Target, the CoA pyrophosphatase from Flaviflexus: MSRFHDLVDRFGDLPIPLSRGARGGRASAVLMALTDEDDTRIVLTRRALTLRFHPGQVAFPGGSLDPGETVVEAALREAHEEVGIEPAKVRVLGELPDMSLAASESLITPILGIIGIDERPRVVDEGEVDSVFLPKLTTLADPEIRYTATIPGSPYEGPAFHLEEAFVWGFTAHLLDGLLKVGGWEQTWNQSKVIEVPGDYRRERSG

Starting design, a 66-residue minibinder: MEDVEELLRRFGVPPENRERFRRAFERFYRQYSDFLDELRREDRHLYYLVVFLLFMAHGGYEFFFQ

The predicted pose of the binder on its target:
């Protein structure tokens, strides 16, 4: 991403049209924020351990739409509230299509955006976010940390990333897998290399 | 437009849709050729992301659903 600002300035606004509307029910959006640097990083959070749903799991910043919001507005607002990314400093590329949601989260719209290397995402809302980390896409692409995740007693299989600081699986891993493929970071990895999702990363809570 | 085969592989286009994809993508690419050619030269990763998003916005996502 080393020359994004120069390219955008030369070509003006990117000619990517507005997205599709929500599919009914409550809608959510997440921000997939990439850093504008040669060795591009992506912003991830670990959800607060006190949350009712998916406590301690890795996620992109995001949440439910407020009434009257677009998916872009919601993704930017939630990222600001959770990790301090300034909405005006995000260069939005567009939204990923619904096929990226085949993993059961059909009401979540992923928004792809670029942030400058001088942005400093951090925990802002301690009630929502336990920690923030920015892995390199080249680290995420490393075959040595790539696995097919399984859950005991379930037919579930999906991509997983076993990082030093976190275990990423489920919806978030599906989006990362797609991003690596379409963006040209993907390396060949052993999809028969299986790992069980660690208990700390698949908890469900009530309250 | 020498990278269509790379895009078919990278984007995961199902085999039965690949010929339709090639024709649609060539029409799409011609509309933005100056911009896309420059972007490809300057930043390959950004090129793939922008090409994917822009093509999907022009109806390209239909080639991925069975």
């Amino acid at each position: 991403m080393s020359r994004f600002h120069d390219l955008v300035d030369r070509f003006g606004d990117l000619p990517i049209p507005l997205s599709r509307g929500a599919r009914g029910g409550r809608a959510s959006a997440v921000l997939m924020a990439l850093t504008d640097e040669d060795d591009t990083r992506i912003v991830l959070t670990r959800r607060a351990l006190t949350l009712r749903f998916h406590p301690g799991q890795v996620a992109f910043p995001g949440g439910s739409l407020d009434p009257g919001e677009t998916v872009v507005e919601a993704a930017l607002r939630e990222a600001h509230e959770e990790v301090g990314i300034e909405p005006a400093k995000v260069r939005v590329l567009g939204e990923l299509p619904d096929m990226s949601l085949a993993a059961s989260e059909s009401l979540i719209t992923p928004i792809l955006g670029i942030i400058g290397i001088d942005e400093r995402p951090r925990v802002v809302d301690e009630g929502e976010v336990d920690s923030v980390f920015l892995p390199k896409l080249t680290t995420l692409a490393d075959p040595e940390i790539r696995y097919t995740a399984t859950i005991p007693g379930s037919p579930y299989e999906g991509p997983a990333f076993h990082l030093e600081e976190a275990f990423v699986w489920g919806f978030t891993a599906h989006l990362l897998d797609g991003l690596l493929k379409v963006g040209g970071w993907e390396q060949t990895w052993n999809q028969s290399k299986v790992i069980e999702v660690p208990g700390d990363y698949r908890r469900e809570r009530s309250g | 437009m020498e990278d269509v085969e790379e895009l078919l592989r990278r984007f995961g286009v199902p085999p039965e849709n690949r010929e339709r994809f090639r024709r649609a993508f060539e029409r799409f690419y011609r509309q933005y050729s100056d911009f896309l050619d420059e972007l490809r030269r300057e930043d390959r990763h950004l090129y793939y992301l922008v090409v994917f998003l822009l093509f999907m916005a022009h109806g390209g996502y239909e080639f991925f659903f069975q």

The site is largely hydrophobic. It spans the target's N-terminal helix (Arg3 to Phe11), the loop around Pro15, the stretch from Leu93 to Met99, and a helix end and loop from Leu179 to Trp185. The binder meets it mainly with helices 2 and 3, with further contacts from helix 1 and the C-terminal tail. All structures and binding outcomes here are predictions from a modelled interface, not measurements.

## Round 1

The starting design receives Tyr32 to Trp, Tyr48 to Gly and Tyr61 to Ile. Tyr32 in helix 2 rests on target Pro15, Tyr48 in helix 3 covers target Gly183 and Gly184, and Tyr61 in the tail has no consistent partner. Predicted binding is far weaker. The variant cannot be placed reliably on the target. Glycine removes a packing ring and tends to destabilize helices, but any of the substitutions could be responsible.

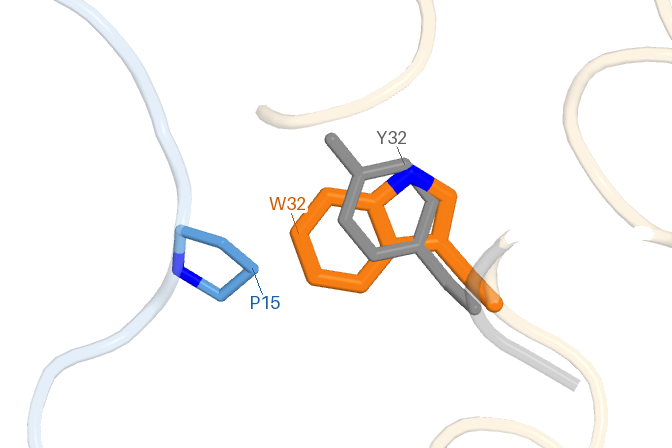
Tyr32 to Trp beside target Pro15, with the variant overlaid on the earlier pose, the old side chain gray, the new one orange and the target blue. The close-ups each come from a single predicted structure, whose polar contacts are dashed; the text follows the consensus of the predictions, so the two can differ.

## Round 2

The substitutions are Arg10 to Ile, Phe35 to Met and Leu46 to Val, one in each helix. Binder Arg10 hydrogen-bonds to the backbone of target Lys181 and touches Val182 and Gly184. Phe35 meets target Phe11, Leu14 and Pro15, and Leu46 meets target Met1 and Phe4. The variant ranks about level with the starting design, which is retained. Ile10 keeps only target Val182, Met35 keeps only target Phe11, and Val46 touches target Arg3 and Phe4. Gains elsewhere, such as binder Leu39 against target Phe11, may offset the losses.

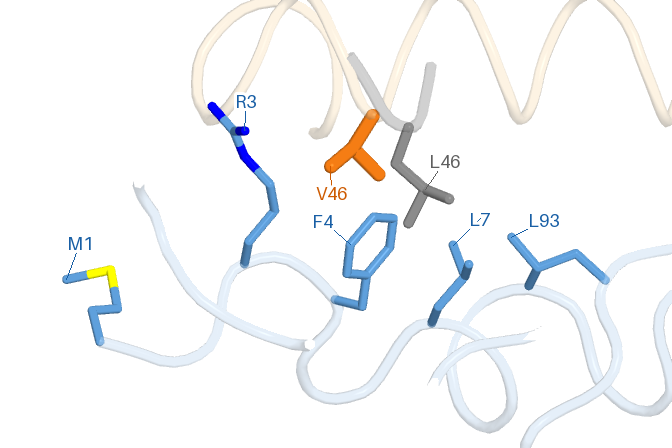
Leu46 to Val with target Met1, Arg3, Phe4, Leu7 and Leu93.

## Round 3

Phe64 to Trp alters a tail residue lying against target Met99. The result is a far poorer predicted binder. No dependable bound arrangement emerges, so contacts cannot explain the drop, though the larger indole may not fit where the phenyl ring sits.

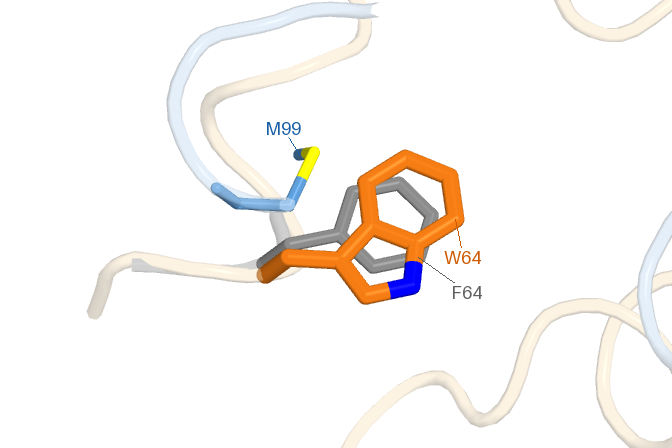
Phe64 to Trp, overlaid on the earlier pose, near target Met99.

## Round 4

Arg10 to Leu replaces the helix 1 residue that bonds to the backbone of target Lys181 and touches Val182 and Gly184. Predicted binding is stronger, and this variant becomes the current lead. Leu10 retains only the contact with target Gly184, so the hydrogen bond appears dispensable. No added contact explains the gain, but leucine may cost less to immobilize and strip of water than a long, charged arginine.

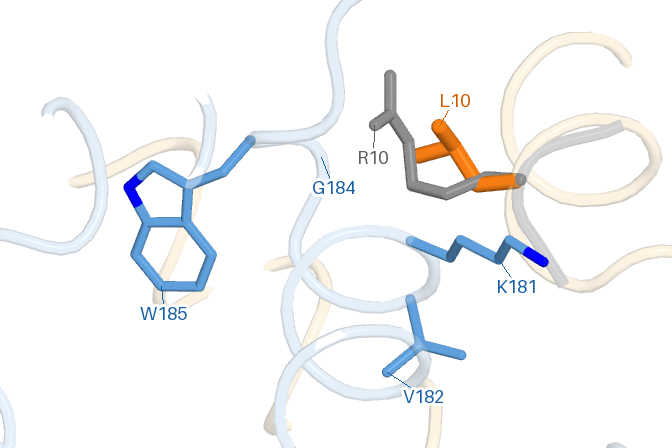
Arg10 to Leu with target Lys181, Val182, Gly184 and Trp185.

## Round 5

Tyr32 to Met changes a helix 2 residue that has no persistent target contact in the current lead. The variant ranks far worse, and its position on the target is uncertain. Direct contacts do not account for this. The tyrosine may instead support the binder's own fold, a role that tryptophan might also have disturbed in round 1.

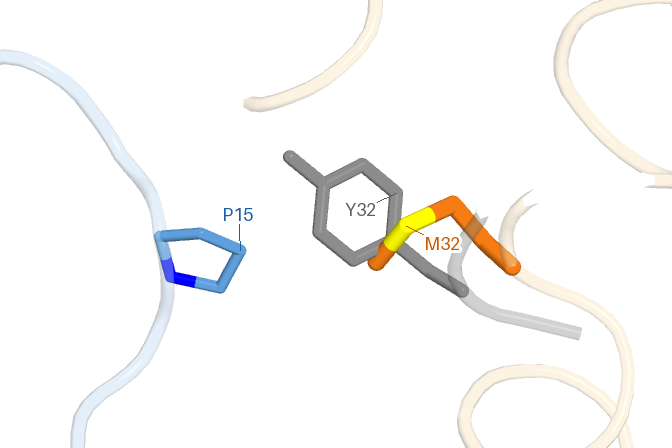
Tyr32 to Met near target Pro15.

## Round 6

In helix 3, Met56 to Trp enlarges a side chain resting on target Pro97. The variant comes out behind in the prediction. Trp56 still meets that proline, but binder Phe52 no longer does. The rigid ring may disturb neighboring packing enough to outweigh new contacts elsewhere, including a salt bridge from binder Asp43 to target Arg3.

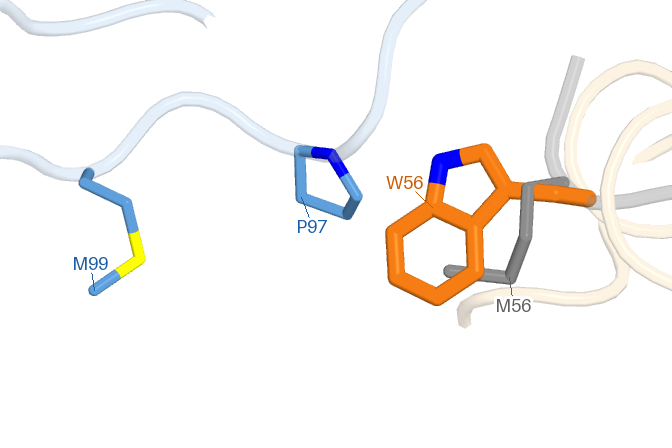
Met56 to Trp with target Pro97 and Met99.

## Round 7

This round combines Asp3 to Ser, Asp43 to Asn and Leu46 to Ile. Neither Asp3 in helix 1 nor Asp43 in the loop before helix 3 engages the target steadily, while Leu46 touches target Phe4. The variant is a better predicted binder, and all three substitutions join Leu10 in the current lead. Asn43 now lies against target Phe4, Ile46 reaches target Phe4 and Phe11, and Ser3 remains uninvolved. Binder Leu39 also gains target Leu7 and Phe11. A neutral amide and a branched isoleucine plausibly suit the nonpolar face of this target helix, although their effects cannot be separated.

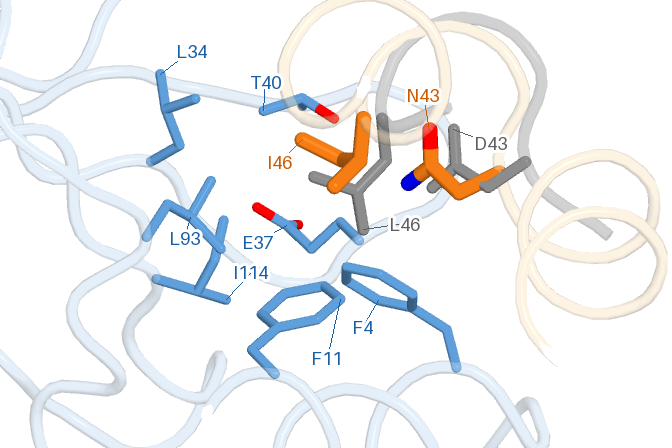
Leu46 to Ile and Asp43 to Asn with target Phe4, Phe11, Leu34, Glu37, Thr40, Leu93 and Ile114.

## Round 8

Tyr48 to Arg exchanges the ring over target Gly183 and Gly184 for a positively charged chain. Predicted binding is much weaker. Arg48 reaches the same glycines, but binder Leu39 and Ile46 lose target Phe11, and contacts shift along helix 3. Glycines leave the backbone exposed, and a flat ring probably covers it better than a flexible chain does.

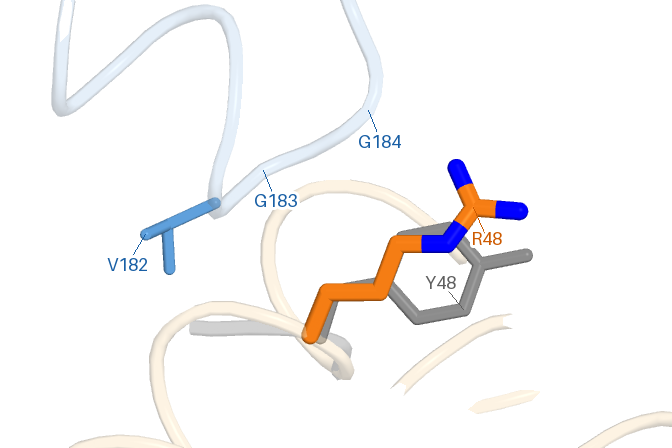
Tyr48 to Arg with target Val182, Gly183 and Gly184.

## Round 9

Tyr48 to Phe removes the hydroxyl from the same ring over target Gly183 and Gly184. The prediction is essentially unchanged, and the current lead keeps tyrosine. Phe48 preserves the glycine contacts, which together with round 8 suggests that the aromatic ring matters and the hydroxyl adds little.

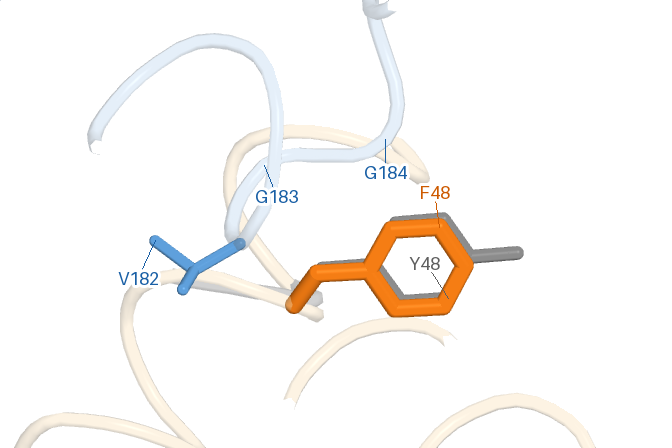
Tyr48 to Phe with target Val182, Gly183 and Gly184.

## Round 10

Leu10 to Met, Glu42 to Asp and Ala57 to Asp are made together. Leu10 touches target Gly184, Glu42 in helix 2 lies along target Arg3, Phe4 and Leu7, and Ala57 in helix 3 meets target Pro17. The variant falls far behind in the prediction. Met10 only grazes target Lys181 and Val182, Asp42 only brushes target Leu7 and Asp38, and Asp57 stays on target Pro17. The shorter Asp42 may lack reach and be repelled by target Asp38, while Asp57 sets a charge against a nonpolar ring. No single cause is isolated.

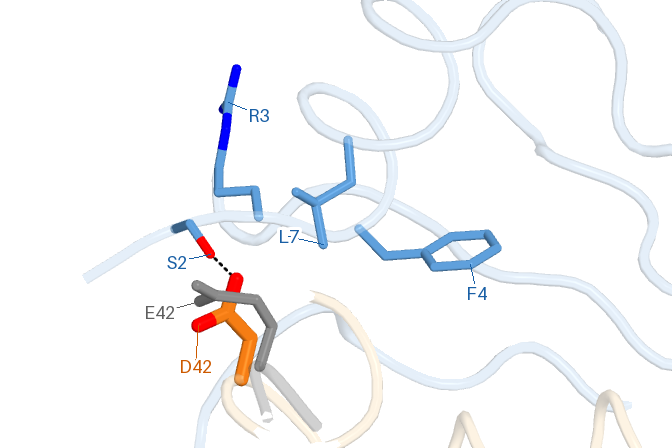
Glu42 to Asp with target Ser2, Arg3, Phe4 and Leu7.

## Round 11

The substitutions are Asp34 to Glu, Leu54 to Arg and Ala57 to His. Asp34 in helix 2 has no regular partner, while in helix 3 Leu54 touches target Pro15 and Ile16 and Ala57 touches target Pro17. The variant ranks better and becomes the current lead. Glu34 reaches target Phe11, whereas Arg54 only skims its old partners and His57 makes no lasting contact. Elsewhere, binder Phe28 gains target Pro15, Asn43 hydrogen-bonds to the backbone of target Glu37, and Ile46 trades target Phe11 for Ile114. The benefit may come from the binder settling differently as a whole, and cannot be assigned to one substitution.

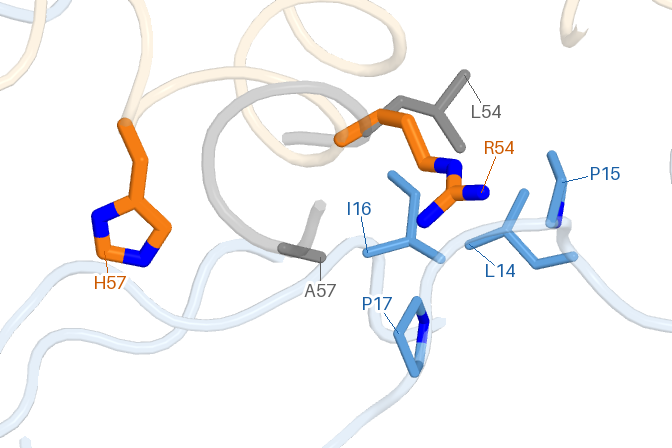
Leu54 to Arg and Ala57 to His with target Leu14, Pro15, Ile16 and Pro17.

## Round 12

Glu34 to His accompanies Phe52 to Ala and Leu53 to Gln. Glu34 touches target Phe11. In helix 3, Phe52 spans target Leu96 and Val182, and Leu53 nestles among target Ile16, Leu93, Gly94 and Leu112. This is a much poorer predicted binder. His34 disengages, Ala52 scarcely reaches target Val182, and Gln53 loses target Leu112 while hydrogen-bonding to the backbone of target Glu95. Lost hydrophobic packing is the likely cause, with each substitution's share unresolved.

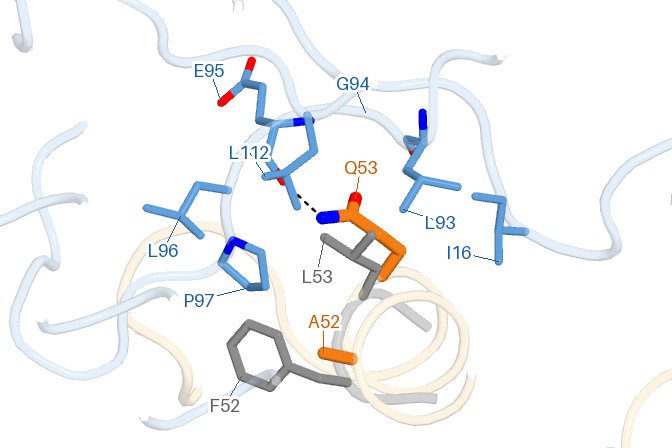
Leu53 to Gln and Phe52 to Ala with target Ile16, Leu93 through Pro97, and Leu112.

## Round 13

This variant carries Phe52 to Tyr, Met56 to Leu and Tyr61 to Pro. Phe52 contacts target Leu96 and Val182, Met56 contacts target Pro97, and Tyr61 has no stable partner. It ranks about the same, so the current lead stands. Tyr52 holds the same contacts, Leu56 adds target Leu96, and binder His57 bonds to the backbone of target Glu95. In the tail, however, Phe63 loses target Val182 and Phe64 loses target Leu96 and Gly178, which may cancel the gains.

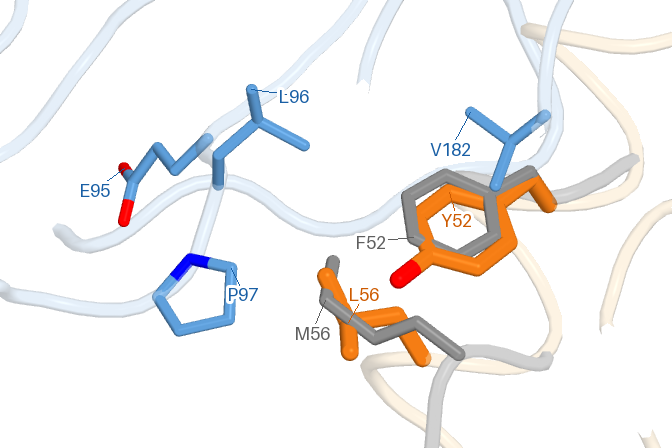
Met56 to Leu and Phe52 to Tyr with target Glu95, Leu96, Pro97 and Val182.

## Round 14

Gln66 to Asn shortens the binder's C-terminal residue, which lightly brushes target His174. Predicted binding holds about steady, and the substitution is not kept. Asn66 makes the same marginal contact, suggesting that neither amide contributes much.

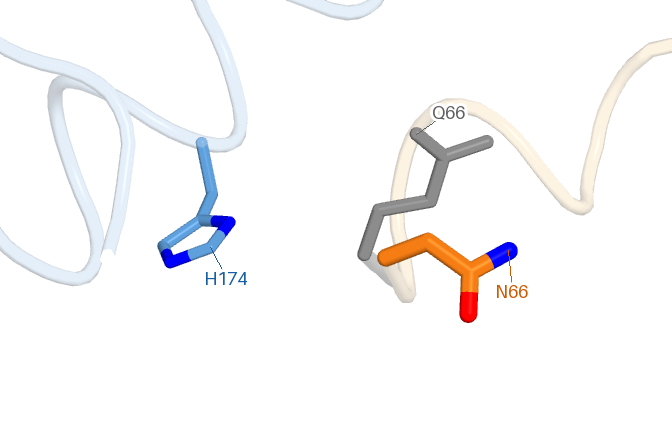
Gln66 to Asn near target His174.

## Round 15

Phe52 to Tyr and Met56 to Leu return, now with Gln31 to Glu. Phe52 sits on target Leu96 and Val182 and Met56 on target Pro97, while Gln31 in helix 2 lacks a consistent contact. The variant comes out roughly even in the prediction and is not adopted. Glu31 finds no partner, and binder His45 gains a hydrogen bond to target Trp185. The gains and tail losses of round 13 recur, so that trade probably stems from the shared substitutions.

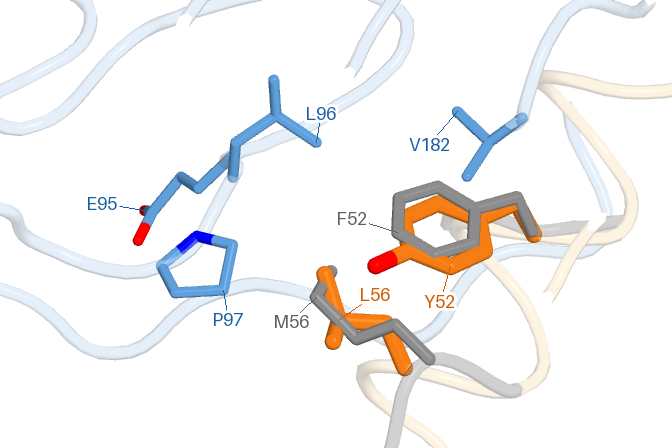
Met56 to Leu and Phe52 to Tyr beside target Glu95, Leu96, Pro97 and Val182.

## Round 16

Leu10 to Arg is combined with Phe52 to Tyr and Phe63 to Leu. Leu10 touches target Gly184, Phe52 touches target Leu96 and Val182, and Phe63 in the tail touches target Lys181 and Val182. Predicted binding is weaker. Binder Arg10 meets target Val182 in place of Gly184, Tyr52 and Leu63 keep their partners, and Asn43 loses its bond to target Glu37. Round 4 points toward the restored arginine, although the other substitutions may contribute.

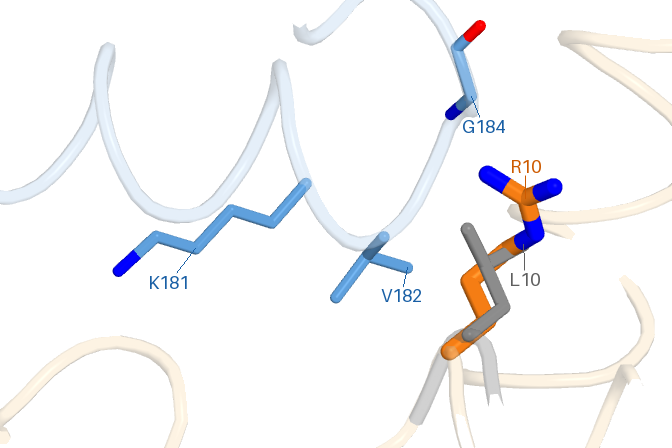
Leu10 to Arg with target Lys181, Val182 and Gly184.

## The final design

The best design comes from round 11 and is a far better predicted binder than the start, with a confidently modelled interface. It carries Asp3 to Ser, Arg10 to Leu, Asp34 to Glu, Asp43 to Asn, Leu46 to Ile, Leu54 to Arg and Ala57 to His.

Final sequence: MESVEELLRLFGVPPENRERFRRAFERFYRQYSEFLDELRRENRHIYYLVVFLRFMHHGGYEFFFQ

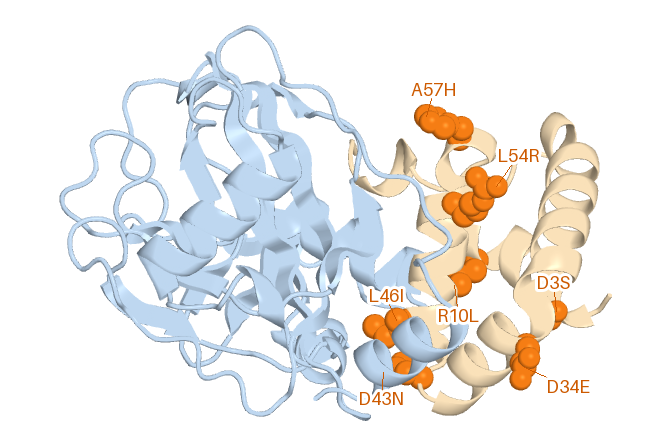
The final complex, with the target pale blue, the binder pale orange and the side chains that differ from the start as orange spheres.

The predictions favor a hydrophobic face on binder helix 3: an aromatic ring at 48 over target Gly183 and Gly184, Phe or Tyr at 52 against target Leu96 and Val182, and leucine at 53 against target Leu93 and Leu112. Binder Leu49, never varied, and the tail phenylalanines extend this surface. At the binder's position 10, leucine is preferred to arginine.

Along the target's N-terminal helix, the favored arrangement combines packing by binder Glu34, Phe35, Leu39 and Ile46 with salt bridges from binder Glu38 and Glu42 to target Arg10 and Arg3, respectively. Nearby, binder Asn43 bonds to the target backbone. Glu34, Asn43 and Ile46, like Arg54 and His57, are supported only as parts of combinations.

In the binder, the predictions disfavor tryptophan at 56 or 64, arginine at 48 and methionine in place of Tyr32. Less certainly, since these changes came in groups, they also argue against shortening Glu42, placing aspartate at 57, removing the rings at 48 or 52, and making position 53 polar.